The target is the ribosomal silencing factor RsfS from Candidatus Tectomicrobia: MLSIEEKTRICALAADSRKANGILVLDVGPLSSIADRFLICSGSSDRQVRAIADAIREELSKQGEKPLAVEGYDQGTWILIDCADLILHVFDDETREFYNLEHLWHQAAKIDVAGLSPAPVAGG

The starting binder is a nanobody of 115 residues: EVQLVESGGGLVQAGESLRLSCAASGSISRIIMMGWYRQPPGKQREGVAAISDYGGTEYAESVKGRFAISKANAKNTVYLQMNSLRPEDTAVYYCKVLSLGGDYWGQGTQVTVSS

The site on RsfS combines strand residues, including Phe38, Trp78, Leu80 and Asp82, with helical residues such as Leu31, Tyr99, His103, Leu104 and Trp105, and nearby loop residues such as Ser32 and Ile34. Much of it is aromatic or aliphatic. Numbering runs sequentially along each chain and follows no antibody scheme.

Every structure and binding effect described here is a computational prediction, not an experimental measurement. Each round makes one substitution in the binder and compares the result with the parent, the best design up to that point.

What does Tyr54→Lys do in CDR2? Predicted affinity falls sharply. The parent's tyrosine rests against target Leu31 and Trp105 and hydrogen-bonds to the backbone of target Leu104. With lysine, the complex cannot be modelled reliably, so there are no new contacts to read. A flexible, charged chain is probably a poor substitute for a ring between nonpolar neighbors.

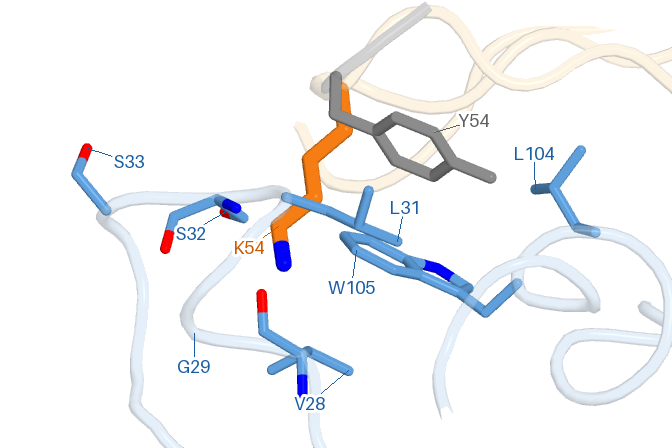
Tyr54→Lys laid onto the parent's pose near target Leu31, Leu104 and Trp105, with the old side chain gray, the new one orange and target residues blue. Each close-up shows one of several predicted models, with close polar atoms joined by dashes; the discussion ignores those that don't recur across predictions.

How does Asp103→Leu fare in CDR3? It is disfavored by the calculation. The aspartate only grazes target Tyr99, and the leucine variant has no dependable pose. So slight a contact does not explain the loss.

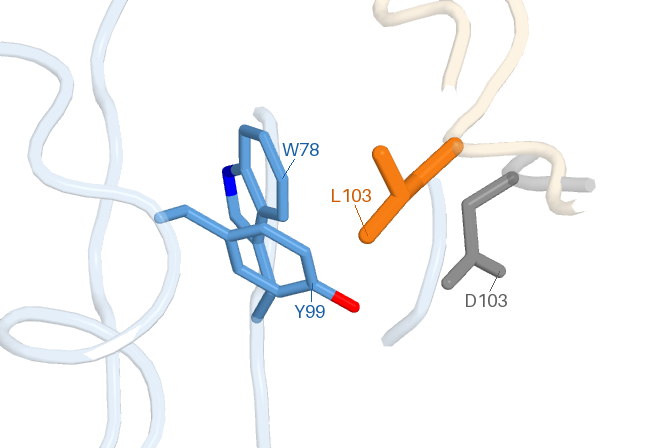
Asp103→Leu, with target Trp78 and Tyr99.

What happens with Met33→Leu in CDR1? The modelled interface improves, and this variant becomes the parent. Methionine lies against target Tyr99 and Leu104. Leucine keeps only the Leu104 contact, while binder Tyr54 picks up packing against target Gln107. The shorter, less flexible side chain stays hydrophobic and may let the neighboring loop settle more closely.

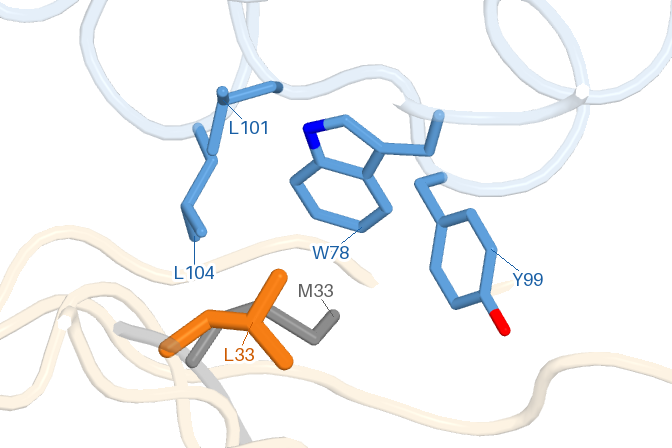
Met33→Leu among target Trp78, Tyr99, Leu101 and Leu104.

Next door, what comes of Ile32→Phe? It is predicted to weaken binding greatly. Isoleucine packs against target Phe38, whereas phenylalanine meets target Trp78, His89 and Trp105. Two CDR2 contacts also disappear: binder Asp53 with target Trp105, and binder Tyr54 with target Gln107. The ring finds new partners, but its bulk seems to disturb the fit around it.

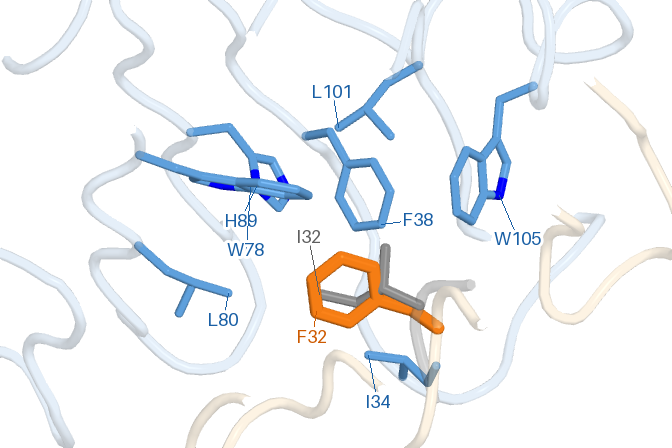
Ile32→Phe, with target Phe38, Trp78, His89 and Trp105.

Back in CDR2, what is the effect of Tyr54→Arg? Predicted affinity is much lower. The parent's tyrosine contacts target Leu31, Trp105 and Gln107 and bonds to the Leu104 backbone, while the arginine variant yields no trustworthy pose. Arginine has a flat end that can stack and donate hydrogen bonds, but that apparently cannot stand in for a neutral aromatic ring here.

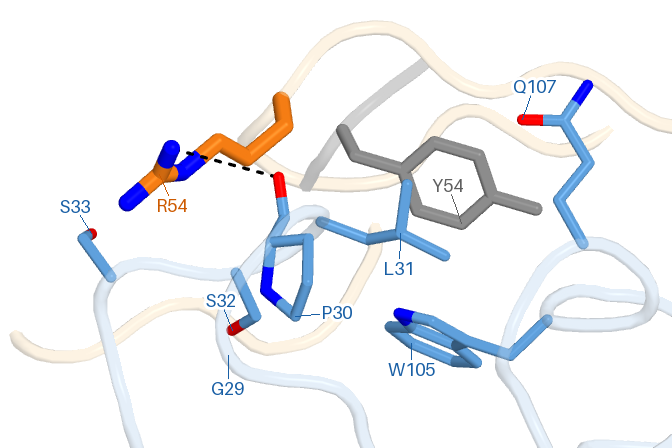
Tyr54→Arg near target Leu31, Trp105 and Gln107.

How does the interface respond to Glu58→Gln, further along CDR2? Predicted affinity rises, and the substitution is carried forward. Glutamate packs against target His103 and hydrogen-bonds to it. Glutamine retains that bond, adds another to the backbone of target Tyr99, and shifts its packing to target Leu104. The two side chains are nearly the same shape, but the amide can donate a hydrogen bond to a backbone carbonyl, which a charged carboxylate cannot. That is a likely source of the gain.

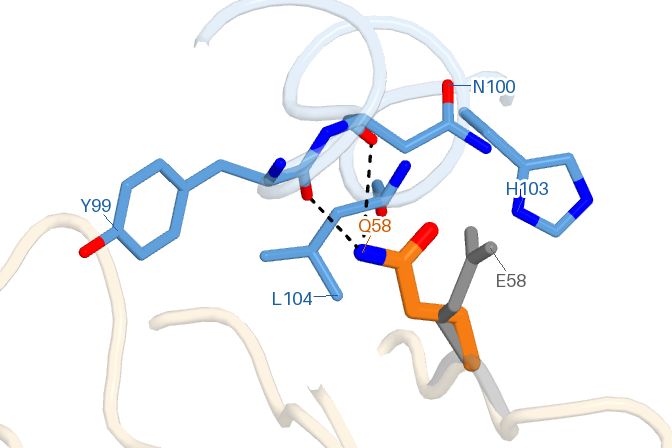
Glu58→Gln beside target Tyr99, His103 and Leu104.

What about Lys96→Tyr, at the base of CDR3? The modelled interface deteriorates badly. Both lysine and tyrosine pack against target Tyr99, so the contacts offer no explanation. A rigid ring may fit poorly where a slender chain can bend, or the positive charge may matter.

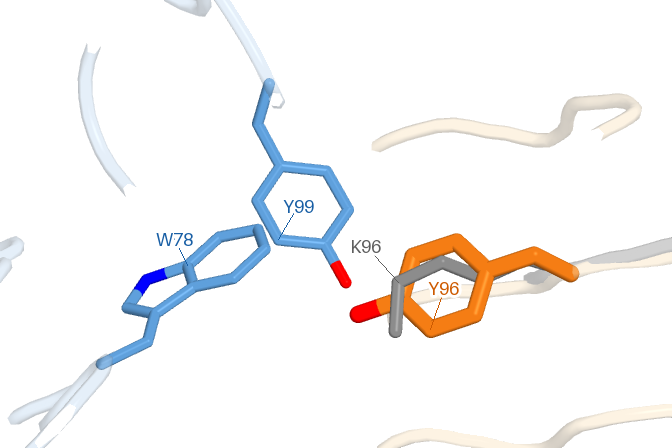
Lys96→Tyr, with target Trp78 and Tyr99.

Does Ile51→Leu, a swap between isomers in CDR2, make a difference? It is favored by the calculation and joins the parent. Either residue only brushes target Leu104. The new contact appears elsewhere, with binder Ile32 now packing against target Leu101. The benefit therefore looks indirect, perhaps a small adjustment in how the binder's loops sit together.

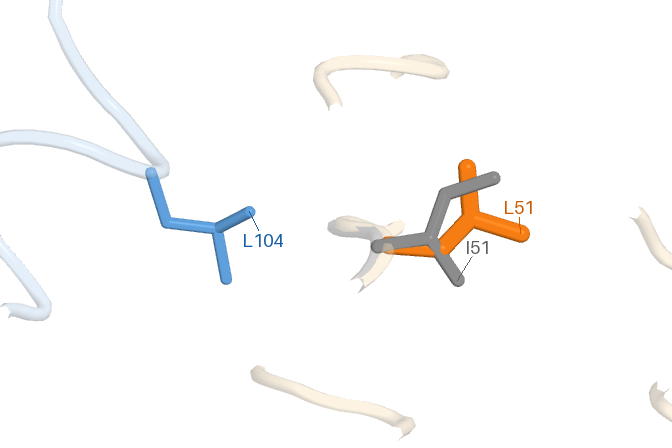
Ile51→Leu near target Leu104.

What does Gly101→Arg bring to CDR3? Predicted affinity is lower. Glycine has no consistent contact with the target, while arginine forms a salt bridge with target Asp82. The contacts alone would suggest a gain. Possibly the loop needs glycine's backbone freedom, or the ion pair does not repay the cost of ordering a long side chain and stripping water from two charges.

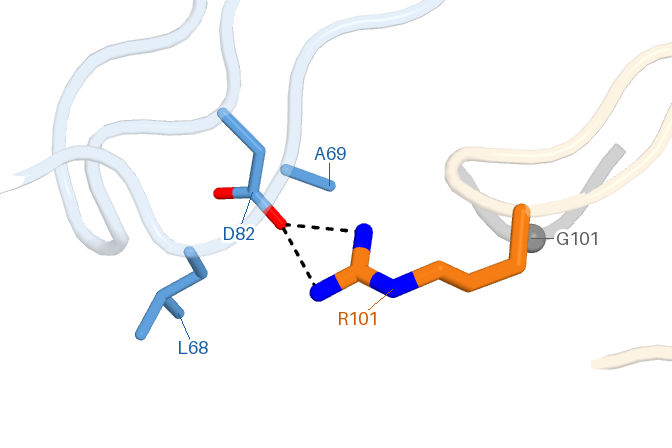
Gly101→Arg, with target Leu68, Ala69 and Asp82.

How does Lys96→Tyr behave now that the parent carries Leu51? Predicted affinity again drops steeply. Lysine still lies against target Tyr99, and this time the tyrosine variant cannot be placed with confidence. A large loss in two backgrounds suggests that the trouble lies with the substitution itself.

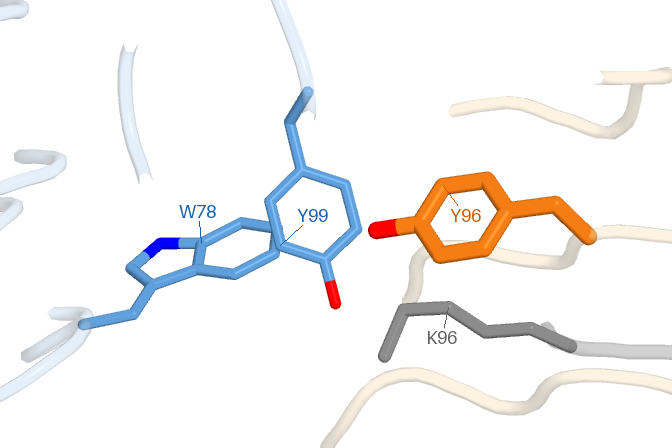
Lys96→Tyr in the Leu51 background, with target Trp78 and Tyr99.

What follows from Leu98→Val in CDR3? The calculation disfavors it. Leucine and valine both pack against target Trp78, so no partner is lost. Valine is shorter and branches closer to the backbone, and it may cover the broad indole ring less well.

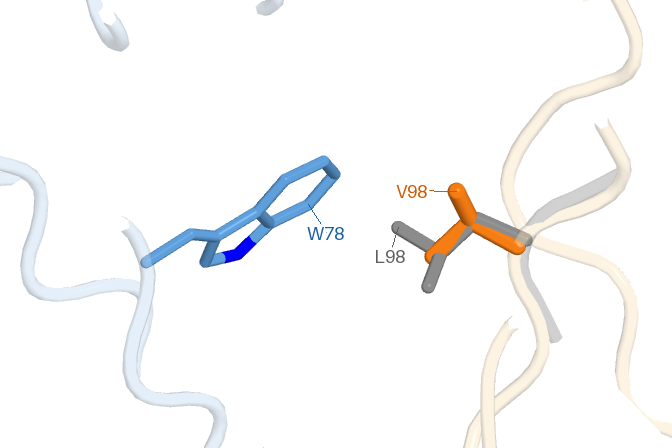
Leu98→Val against target Trp78.

How does Tyr54→Leu compare with the parent? The modelled interface deteriorates severely. Leucine preserves the packing with target Leu31 and Trp105 but gives up the Gln107 contact and the hydrogen bond to the Leu104 backbone. Binder Ile32 loses its packing with target Phe38 and Leu101, along with its backbone hydrogen bond to target Trp105. New contacts, from binder Leu33 to target Trp78 and binder Tyr37 to target Tyr99, do not compensate. Taken with lysine and arginine, this suggests that the position needs tyrosine's combination of a flat ring and a hydrogen-bonding tip.

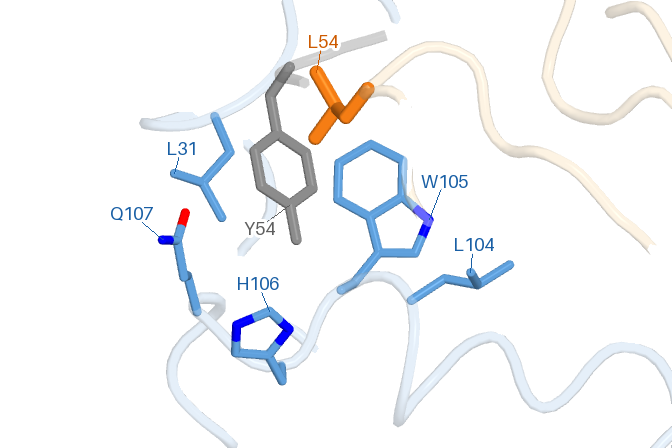
Tyr54→Leu among target Leu31, Leu104, Trp105 and Gln107.

Where does Leu100→Lys in CDR3 lead? It is predicted to weaken binding. Leucine sits on a hydrophobic patch formed by target Ile34, Leu80 and Ile87. Lysine keeps Ile34 and Ile87, leaves Leu80, and adds a salt bridge with target Asp82 and hydrogen bonds to the backbone of target Ile34 and Ala84. Binder Ile32 gains a contact with target Ile34 but loses its Leu101 packing and its bond to Trp105. The extra polar interactions seem to be worth less than the packing they displace.

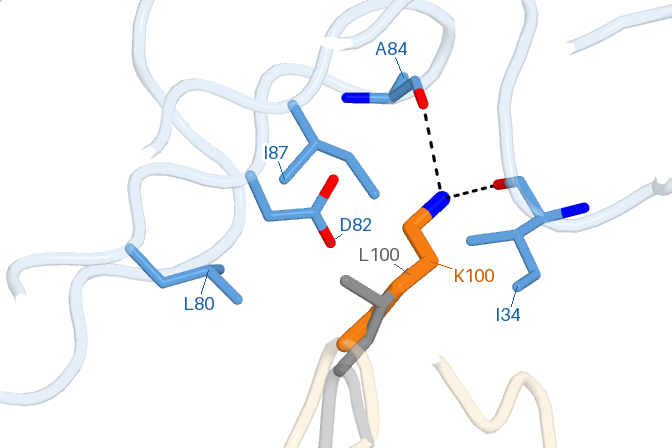
Leu100→Lys, with target Ile34, Leu80, Asp82, Ala84 and Ile87.

What happens when Gln58→Glu restores the starting residue? Predicted affinity falls. Glutamate still hydrogen-bonds to target His103 and packs against His103 and Leu104, but the bond to the target Tyr99 backbone is gone. Since the Leu104 contact survives, the reversal points to that hydrogen bond, or to the absence of charge, as glutamine's advantage.

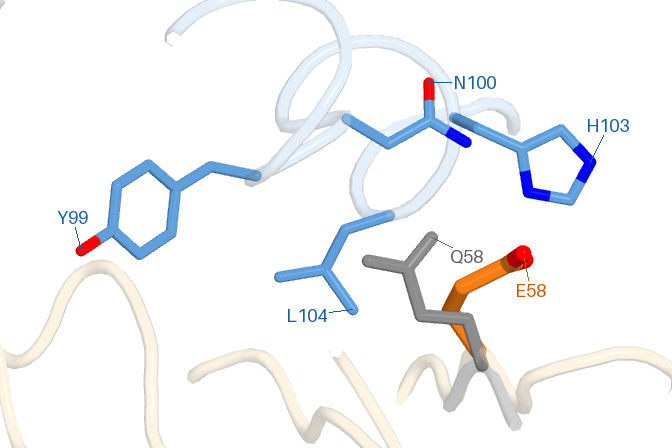
Gln58→Glu beside target Tyr99, His103 and Leu104.

What does Leu98→Ile do? The modelled interface deteriorates. Isoleucine holds on to target Trp78 and also reaches target Tyr99, to which binder Lys96 now hydrogen-bonds. However, binder Ile32 loses its packing with target His89 and its backbone bond to target Trp105. Isoleucine is the same size as leucine but shares valine's branching next to the backbone, so shape may be what counts against both replacements.

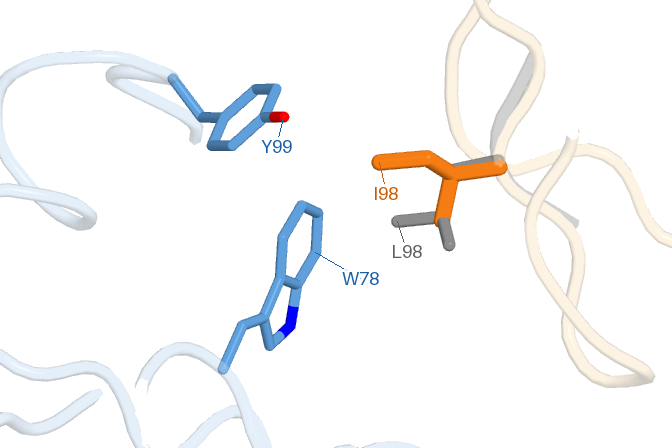
Leu98→Ile, with target Trp78 and Tyr99.

And Ile31→Leu, in CDR1? Predicted affinity is lower. Isoleucine makes glancing contact with target Ile34 and Trp105, and leucine with Ile34 alone. That is too little to account for the result, though a change in the loop's shape is possible.

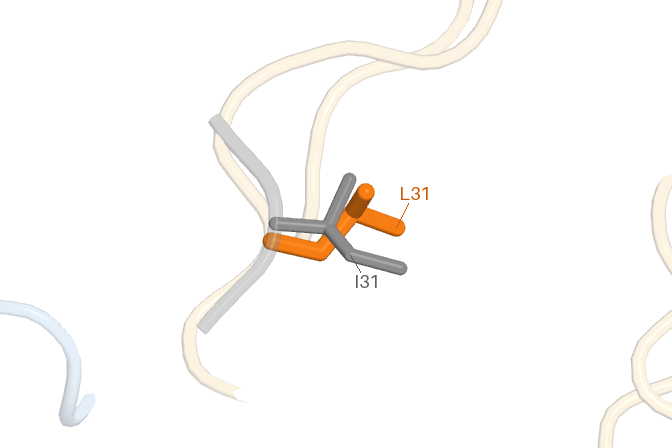
Ile31→Leu, with no target residue close enough to be drawn.

Returning to CDR3, how does Leu100→Ser fare? It is disfavored by the calculation. Serine touches and hydrogen-bonds to target Asp82 but gives up all of leucine's packing with target Ile34, Leu80 and Ile87. Binder Arg30 gains contacts with target Ile34 and the Ala84 backbone, while binder Ile32 again loses target Leu101 and its bond to Trp105. A small polar residue probably leaves the hydrophobic patch poorly covered.

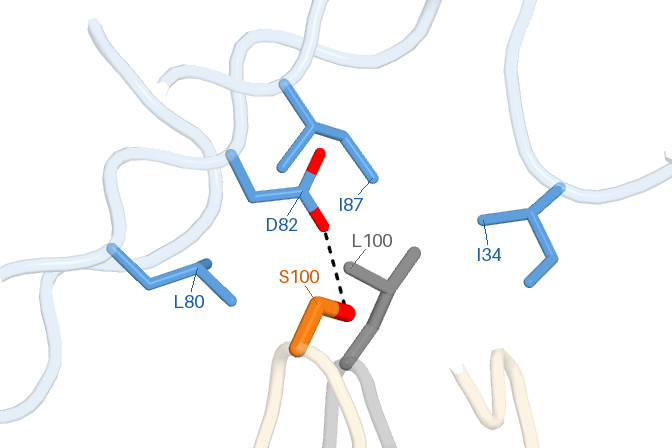
Leu100→Ser near target Ile34, Leu80, Asp82 and Ile87.

What is the result of Leu100→Asn? Predicted affinity falls a long way. Asparagine keeps target Leu80 and hydrogen-bonds to target Asp82, but loses Ile34 and Ile87, and the bond from binder Ile32 to target Trp105 breaks once more. The contacts do not show why it does worse than serine. Still, lysine, serine and asparagine all engage Asp82 and all trail leucine, which suggests that nonpolar packing matters more here.

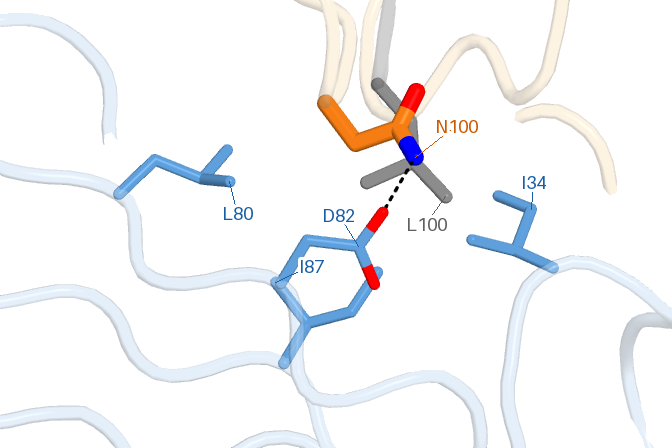
Leu100→Asn, with target Ile34, Leu80, Asp82 and Ile87.

The best design overall carries Met33→Leu + Ile51→Leu + Glu58→Gln. Its predicted affinity is much higher than that of the starting nanobody, and its interface is modelled with confidence.

Its sequence is: EVQLVESGGGLVQAGESLRLSCAASGSISRIILMGWYRQPPGKQREGVAALSDYGGTQYAESVKGRFAISKANAKNTVYLQMNSLRPEDTAVYYCKVLSLGGDYWGQGTQVTVSS

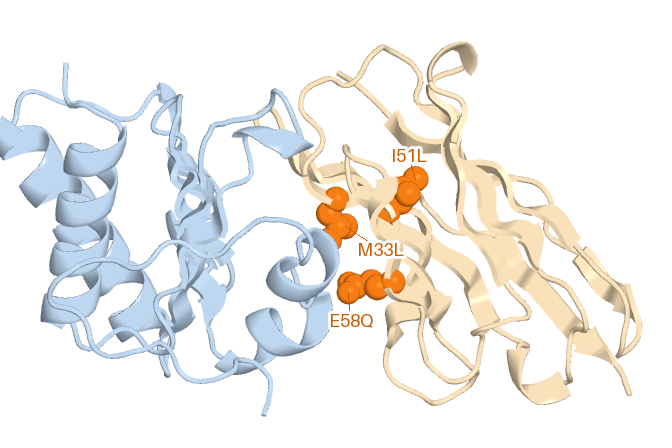
The whole final complex, with the target pale blue, the binder pale orange and the side chains of Leu33, Leu51 and Gln58 as orange spheres.

For this face of RsfS, the predictions favor closely fitted hydrophobic side chains, supported by a few neutral hydrogen bonds. In CDR2, they favor tyrosine at binder position 54, against target Leu31 and Trp105 and bonded to the Leu104 backbone, and an amide at 58, linking target His103 and the Tyr99 backbone. Leucine is preferred at 51, probably for an indirect reason. In CDR1, they favor leucine at 33 against target Leu104, and isoleucine at 32 against target Phe38, His89 and Leu101, with its backbone bonded to target Trp105. In CDR3, they favor lysine at 96 beside target Tyr99, leucine at 98 on target Trp78, and leucine at 100 over target Ile34, Leu80 and Ile87.

The predictions argue against replacing binder Tyr54 with a charged or aliphatic residue, placing a bulky ring at 32 or 96, or branching close to the backbone at 98. They also favor leaving binder Ile31, Gly101 and Asp103 alone, although these hardly contact the target. New polar contacts from CDR3 to target Asp82 come with lower predicted affinity in every variant that makes them, so the calculation favors covering the hydrophobic patch beside that charge over pairing with it.